Student: The target is an acetyltransferase from Actinomycetota, and the binder is a nanobody, with each chain numbered sequentially rather than by an antibody scheme.

Target: MTLSTDMTVTRSPDRRRYEAAVNGTTVAGFIDYQETSELVVLSHTDVDASFEGRGVGSALARAALDDVRDRGLKALVVCPFILGWLRRHREYRDVLFNAPPAKVTD

Starting nanobody: QVQLQESGGGLVQAGGSLRLSCAASGRGSFPYEMGWYRQAPGKERELVATINLLINANYADSVRGRFTIARDNAKNTVYLQMNSLNPEDTAVYYCNAGALNLRRLTPESYWGQGTQVTVSS

The predicted pose of the binder on its target:
């Protein structure tokens, strides 16, 4: 069985979110974001209860972080779901925003 | 805007331990990294330890193995466990937070007022 033909994740700039759609029409979940010229803030993740356990959240996180990387931006992750997911997916640490250390004289 | 409230400093004999706490509060900001810096008299403020939301910690070489930083993300509180203290650890310890301003979407840095740690020989 494959879920790849049943679900797609796209970025909707008008709605400022990444959306997972099943069969092209039913939104199974989304990640809200806000964006500046250098930074994408991933603020909230919602997965419809009827789609829990089907990898929707993981697909959303992967696609969002891949998109941020491909666009040359950094992600600042506020959302607890994506933070938890990232603990198991160290390959995405290069996409995360790393503030410069506070200056010694600050 | 973030307010940082430090506690746990004091006087301790060499070889002793202290535990510092720093709670972040405030509206409109999201603290994504927290840490401790210290400043001894006549010296520049230096990094002691930082910890991010993924619980990845970074330590100055002078404290590695003796100090442990921990973070409670739900409370936006960071702790510094300081063991095997020596007089060279005497300093004012400052809490620092890197926080996202949620309105401007800009990273900003905030400092606590500091707590004195004094290690007597």
């Amino acid at each position: 069985m494959t879920l790849s033909t049943d679900m797609t994740v796209t970025r909707s700039p008008d709605r400022r979110r990444y959306e997972a759609a099943v069969n092209g029409t039913t939104v199974a979940g989304f990640i809200d974001y806000q964006e500046t010229s250098e930074l994408v803030v991933l603020s909230h993740t919602d997965v419809d209860a009827s789609f829990e356990g089907r990898g929707v959240g993981s697909a959303l996180a992967r696609a969002a972080l891949d998109d941020v990387r491909d666009r040359g931006l950094k992600a600042l992750v506020v959302c607890p779901f994506i933070l938890g997911w990232l603990r198991r997916h160290r390959e995405y640490r290069d996409v995360l925003f790393n503030a410069p250390p506070a200056k010694v004289t600050d | 805007q973030v307010q940082l409230q430090e506690s746990g400093g004091g006087l301790v004999q060499a070889g002793g331990s202290l535990r510092l706490s720093c709670a972040a509060s405030g509206r409109g900001s999201f603290p994504y990294e927290m840490g401790w810096y210290r400043q001894a008299p006549g010296k520049e403020r230096e990094l002691v330890a930082t910890i991010n939301l993924l619980i990845n910690a970074n330590y100055a070489d002078s404290v590695r193995g003796r100090f442990t930083i921990a973070r409670d993300n739900a409370k936006n509180t960071v702790y510094l466990q300081m063991n095997s203290l020596n007089p060279e650890d005497t300093a004012v310890y400052y809490c620092n937070a890197g926080a996202l301003n949620l309105r401007r979407l800009t990273p900003e840095s905030y400092w606590g007022q500091g707590t004195q740690v004094t290690v007597s020989s």

What is the site like?

Tutor: It is largely hydrophobic, built from strands, a helical region and the C-terminal tail. The binder's CDR1 covers target L76, V78 and F97, CDR2 meets target L83 and L86, CDR3 reaches target Q34 and V41, and the framework lies against the tail. Every structure and every verdict on binding here comes from prediction, not measurement.

Student: Does the N96I mutant hold on to the target more tightly?

Tutor: Seemingly not; its predicted grip loosens. Binder N96, at the base of CDR3, only grazes target A102. With isoleucine the nanobody cannot be placed reliably, and that faint contact doesn't explain why.

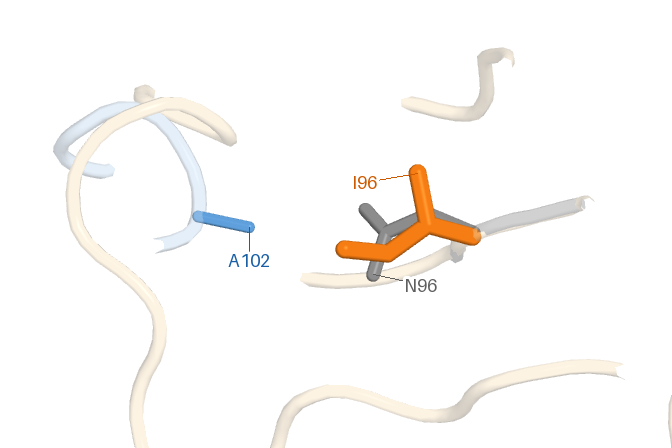
N96I laid onto the earlier pose near target A102, with the old side chain gray, the new one orange and the target blue. Here and below, any dashes link polar atoms that lie close in one sampled model; the text counts only contacts that most of the models share.

Student: Would Y32I be a step backward?

Tutor: Yes, predicted binding worsens. In CDR1, Y32 rests against target L76, F97 and A99, while the mutant's pose is uncertain. A short, branched side chain probably cannot cover that patch as the ring does.

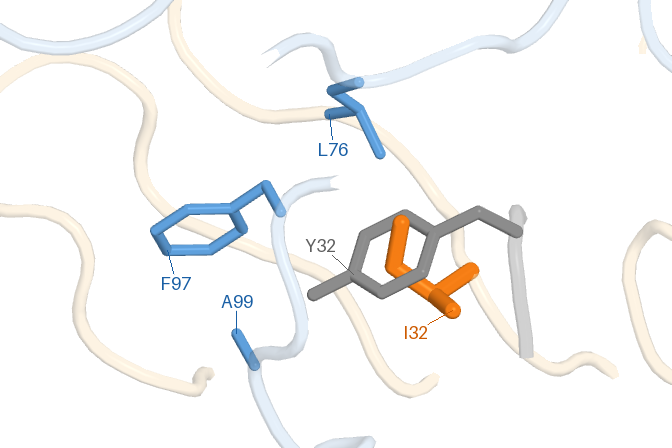
Y32I with target L76, F97 and A99.

Student: Is F30T an improvement or a regression?

Tutor: A predicted regression. F30, also in CDR1, lies on the target's strand at L76 and on nearby V78. No dependable pose emerges with threonine, which is likely too small and polar for those greasy neighbors.

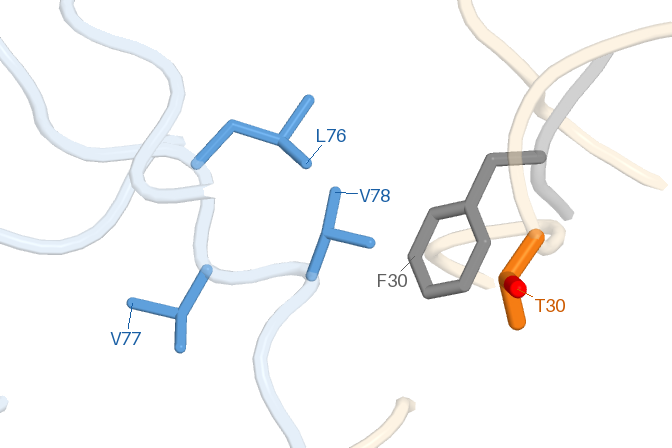
F30T laid onto the earlier pose, with target L76, V77 and V78.

Student: Would you expect N96V to loosen the hold?

Tutor: Yes, I would expect it to loosen. The light touch on target A102 again gives way to an uncertain pose. Valine and isoleucine are both nonpolar and branch near the backbone, which may suit the base of CDR3 poorly.

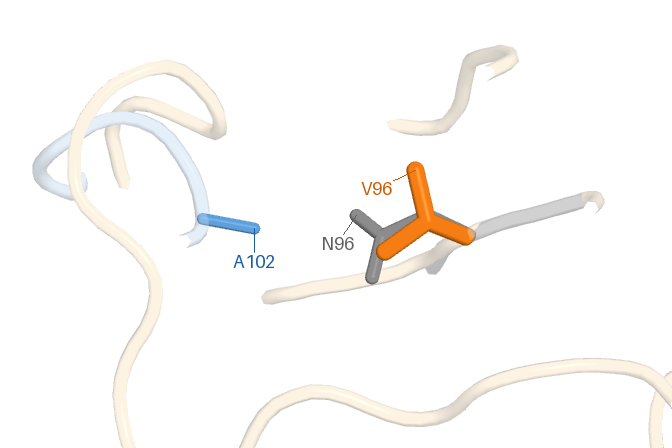
N96V laid onto the earlier pose, with target A102.

Student: What does E33L do to the strength of the complex?

Tutor: It strengthens it greatly in the prediction, so this mutant replaces the start as the working design. E33 in CDR1 has no stable partner, whereas leucine brushes target N98 and P100, and the pose shifts. Binder Y32 gains a hydrogen bond to the target's A99 backbone, binder N52 gains one to target N98, and binder P107 meets target P101. Framework Y37 and R45 let go of target A102 and V104. Trading a charge for a hydrocarbon plausibly lets the proline-rich tail settle differently.

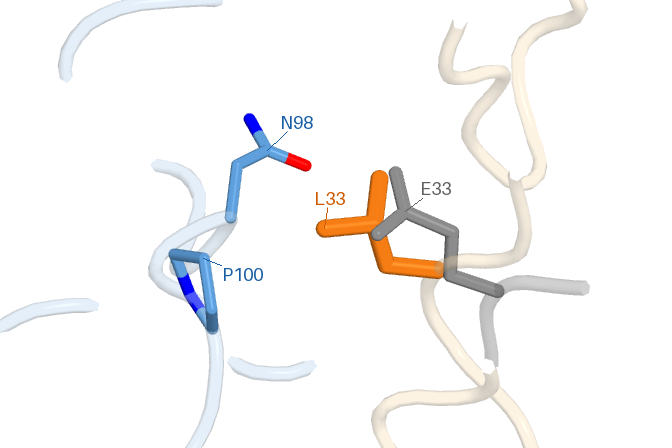
E33L with target N98 and P100.

Student: Does Y32W+L100S+Y110F grip more tightly?

Tutor: Seemingly not; its modelled grip is far looser, and its pose is unclear. In the working design, Y32 sits on target L76 and F97, while CDR3's L100 covers target V41 and L76 and its Y110 skims target T105. Tryptophan may crowd the site and serine may uncover hydrophobic surface, but no single substitution can be blamed.

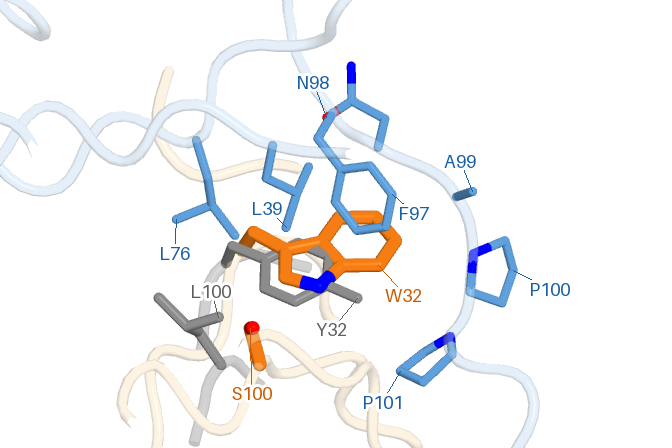
Y32W+L100S laid onto the earlier pose, with target residues including L76, F97 and A99.

Student: Would L33G set this binder back?

Tutor: Yes, computed binding worsens. Glycine loses leucine's light contact with target N98 and P100, and the pose moves. Binder Y32 loses its bond to the target backbone, and binder P107 and S109 leave target P101. So the leucine itself seems useful, beyond removing a charge.

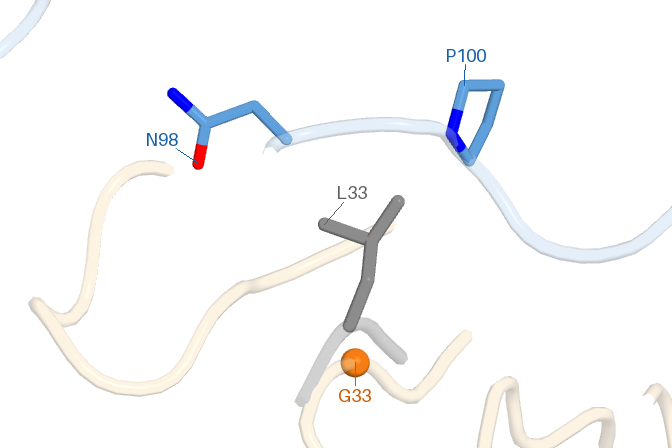
L33G with target N98 and P100.

Student: Is L53T an improvement or a regression over the working design?

Tutor: A predicted improvement, and it is carried forward. L53 in CDR2 presses on the target's helical L83, which threonine only just reaches, while binder F30 gains contact with target V77. Perhaps a smaller residue here lets CDR1 seat better.

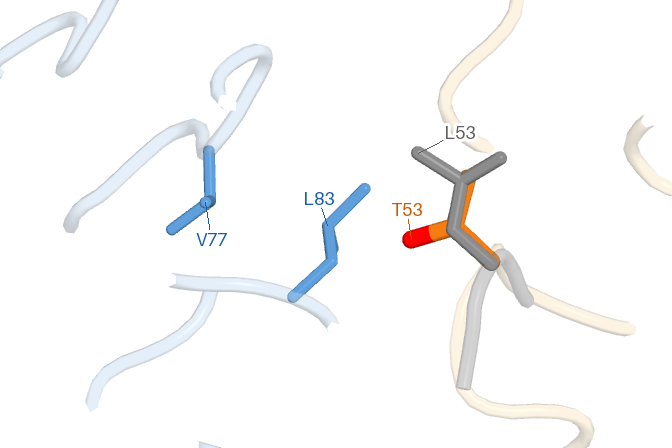
L53T with target V77 and L83.

Student: Would you expect L33S to loosen the hold?

Tutor: Yes, the predicted hold loosens. Binder L33 now rests on target P100, and serine finds no lasting contact. Binder R45 picks up target V104, but binder F30 and S109 part from target V77 and P101. As with glycine, the likely shortfall is nonpolar bulk against the proline ring.

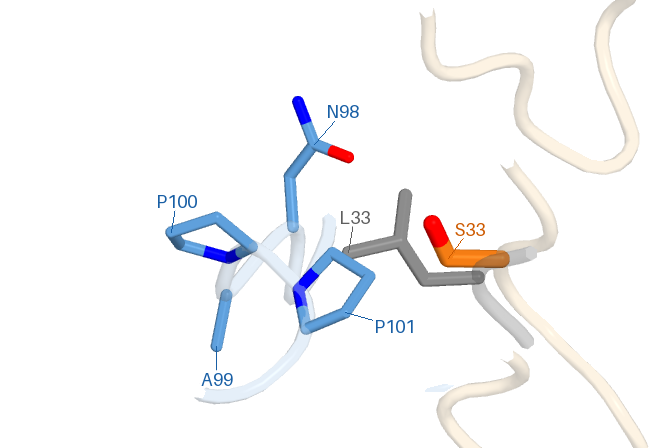
L33S with target N98, A99, P100 and P101.

Student: What does N56S do to the complex's strength?

Tutor: Nothing notable is predicted, so N56 stays. This CDR2 residue hydrogen-bonds to target R93 in the starting nanobody, but has no consistent partner in the working design. Serine has none either, so there seems little to lose.

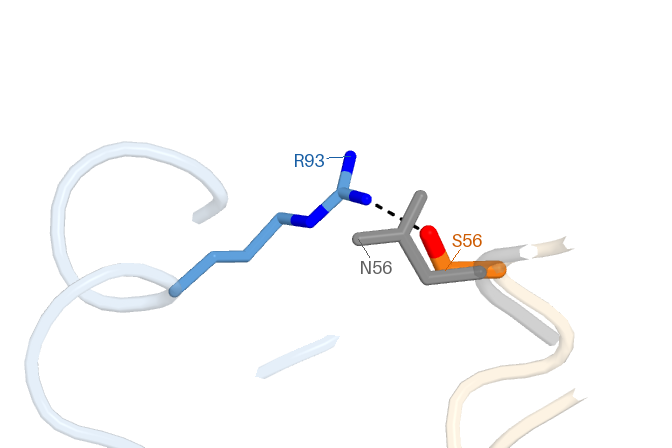
N56S with target R93.

Student: Does the L105Y mutant hold on more tightly?

Tutor: Seemingly not; its predicted grip stays similar, and leucine is kept. L105 in CDR3 leans on the target's strand residue Q34. Tyrosine does too and also reaches target V41, so an added contact need not bring a gain.

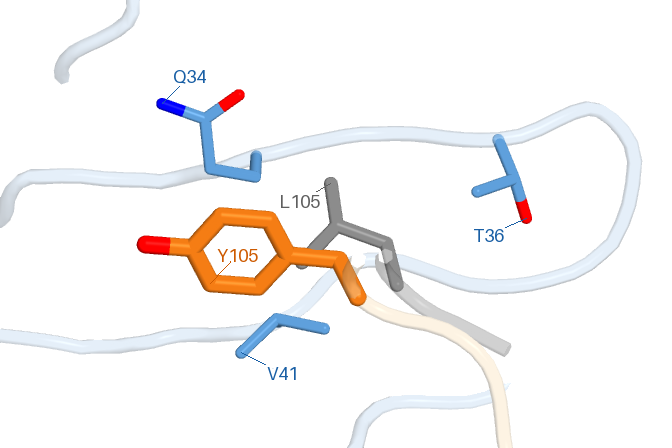
L105Y with target Q34, T36 and V41.

Student: Would Y32D be a step backward?

Tutor: Yes, a large one for predicted binding. Binder Y32 lies against target L76 and F97 and hydrogen-bonds to the backbone of target A99. Aspartate yields no trustworthy pose, presumably because it removes the ring and puts a charge against hydrophobic surface.

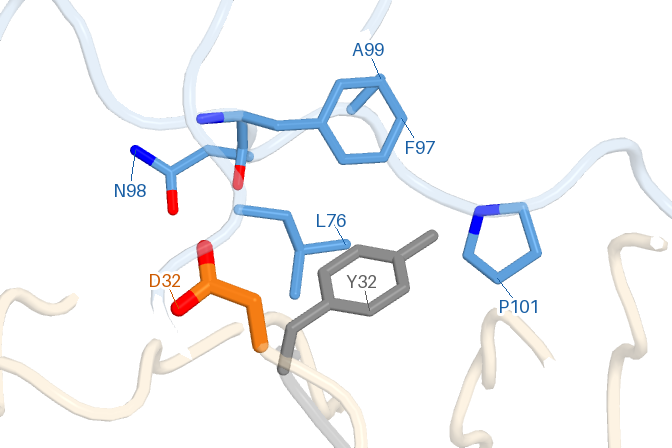
Y32D laid onto the earlier pose, with target residues including L76, F97 and A99.

Student: And Y32R, improvement or regression?

Tutor: A large predicted regression. The same tyrosine contacts are at stake, and again the placement is unresolved. With both charges and isoleucine faring poorly, this patch appears to prefer a neutral aromatic ring.

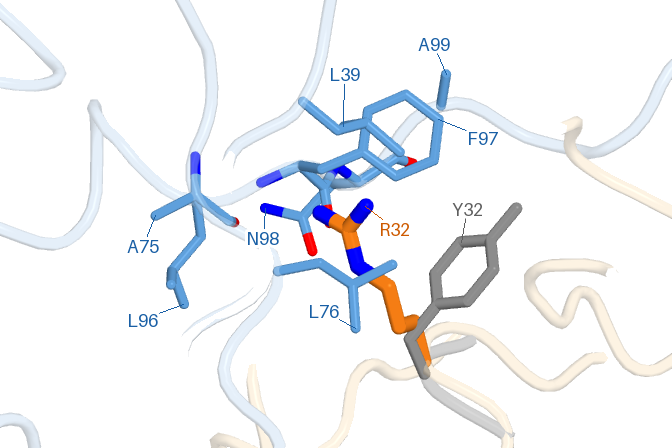
Y32R laid onto the earlier pose, with target residues including L39, L76 and F97.

Student: Should E108R loosen the binder's hold?

Tutor: Yes, it is expected to. E108 in CDR3 has only a glancing contact with target P101, and arginine keeps no regular contact. The charge reversal could matter, but the contacts don't explain the loss.

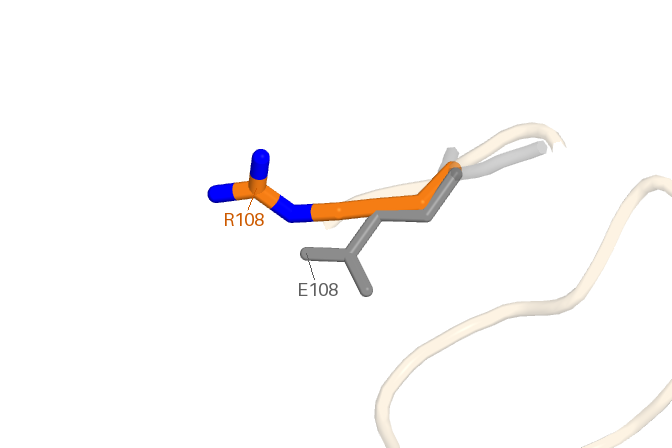
E108R, with no target residue close enough to be drawn.

Student: How does L105H affect the strength of the complex?

Tutor: It weakens it, by prediction. Histidine lies against target Q34 just as leucine does, so the contacts offer no explanation. Since tyrosine is tolerated, the position may prefer more hydrophobic surface than histidine supplies.

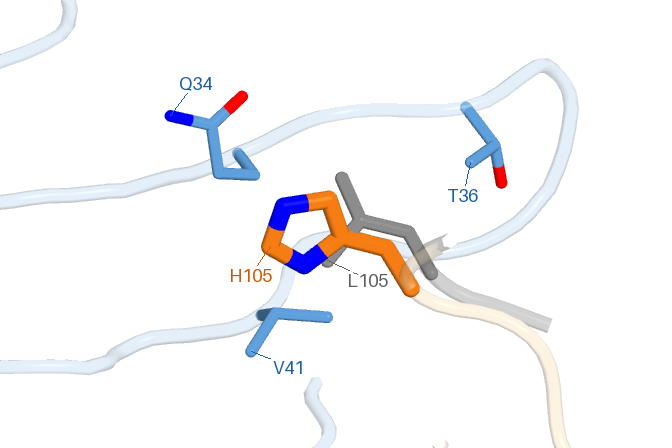
L105H with target Q34, T36 and V41.

Student: Does I55D+N56D+G98E hold the target more tightly?

Tutor: Seemingly yes; predicted binding improves, and this becomes the working design. In CDR2, I55 and N56 have no firm partners, whereas D55 and D56 form salt bridges with the target's helical R87 and R93, respectively. In CDR3, G98 hardly reaches target P101, while E98 lies along both P100 and P101.

Framework Y37 also gains target P101, and framework R45 meets target V104 and hydrogen-bonds to its backbone. Binder Y32 loses its bond to target A99, and binder S109 leaves target P101. Charge pairing and fuller tail packing may both help, but the substitutions arrive together, so none gets separate credit.

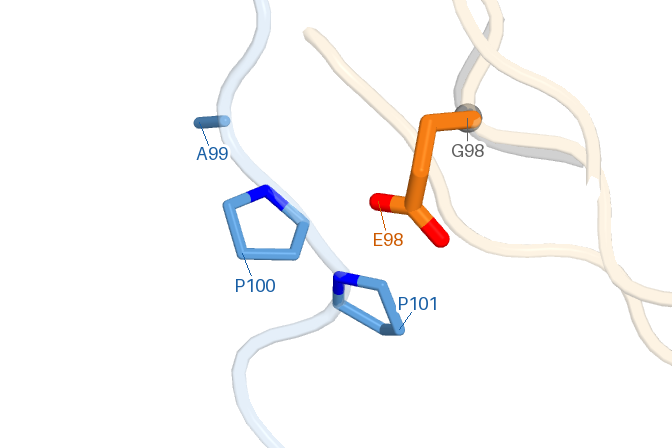
G98E with target A99, P100 and P101.

Student: Would D55G be a step backward?

Tutor: No, the prediction is more like standing still, and D55 stays. Glycine gives up the salt bridge to target R87, and binder L105 loses target T36, while binder R45 gains a salt bridge to target D106. Either the D55 bridge contributes little or the new one compensates.

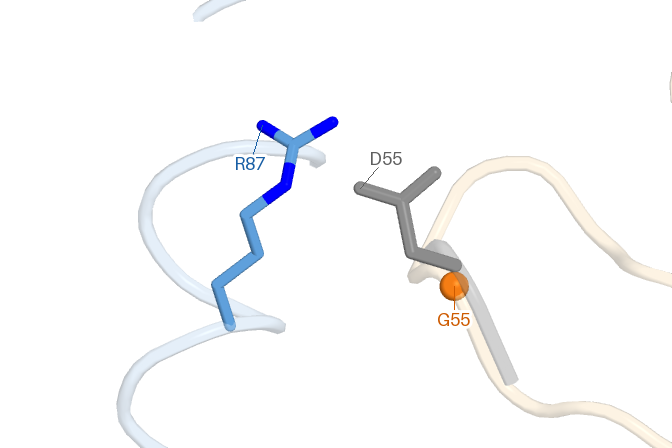
D55G with target R87.

Student: Which design is best overall?

Tutor: The one carrying E33L+L53T+I55D+N56D+G98E. It is predicted to bind far better than the start, with a confidently modelled interface.

Final nanobody: QVQLQESGGGLVQAGGSLRLSCAASGRGSFPYLMGWYRQAPGKERELVATINTLDDANYADSVRGRFTIARDNAKNTVYLQMNSLNPEDTAVYYCNAEALNLRRLTPESYWGQGTQVTVSS

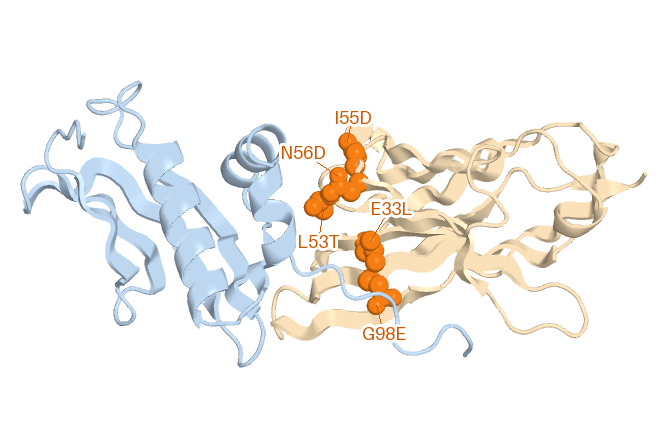
The whole final complex, with the target pale blue, the binder pale orange and the side chains that differ from the start as orange spheres.

Student: So what does this target want from a binder?

Tutor: The predictions favor aromatic rings in CDR1, with F30 on target L76, V77 and V78, and Y32 on target L76 and F97. Beside them they favor leucine at binder position 33, against target P100, over glutamate, glycine or serine. Binder L54 on the target's helical region and binder L100 on its strands extend the hydrophobic contact, though neither is varied alone.

Around that core, they favor threonine over leucine at binder 53, and leucine or tyrosine over histidine at binder 105. The binder's acidic D55, D56 and E98 are favored as a set, facing the target's arginines and tail prolines, although D55 appears dispensable.

They argue against shrinking binder F30 or Y32, putting valine or isoleucine at binder 96, or reversing the charge at binder 108, and especially against a charged residue at binder 32, where the target offers hydrophobic surface.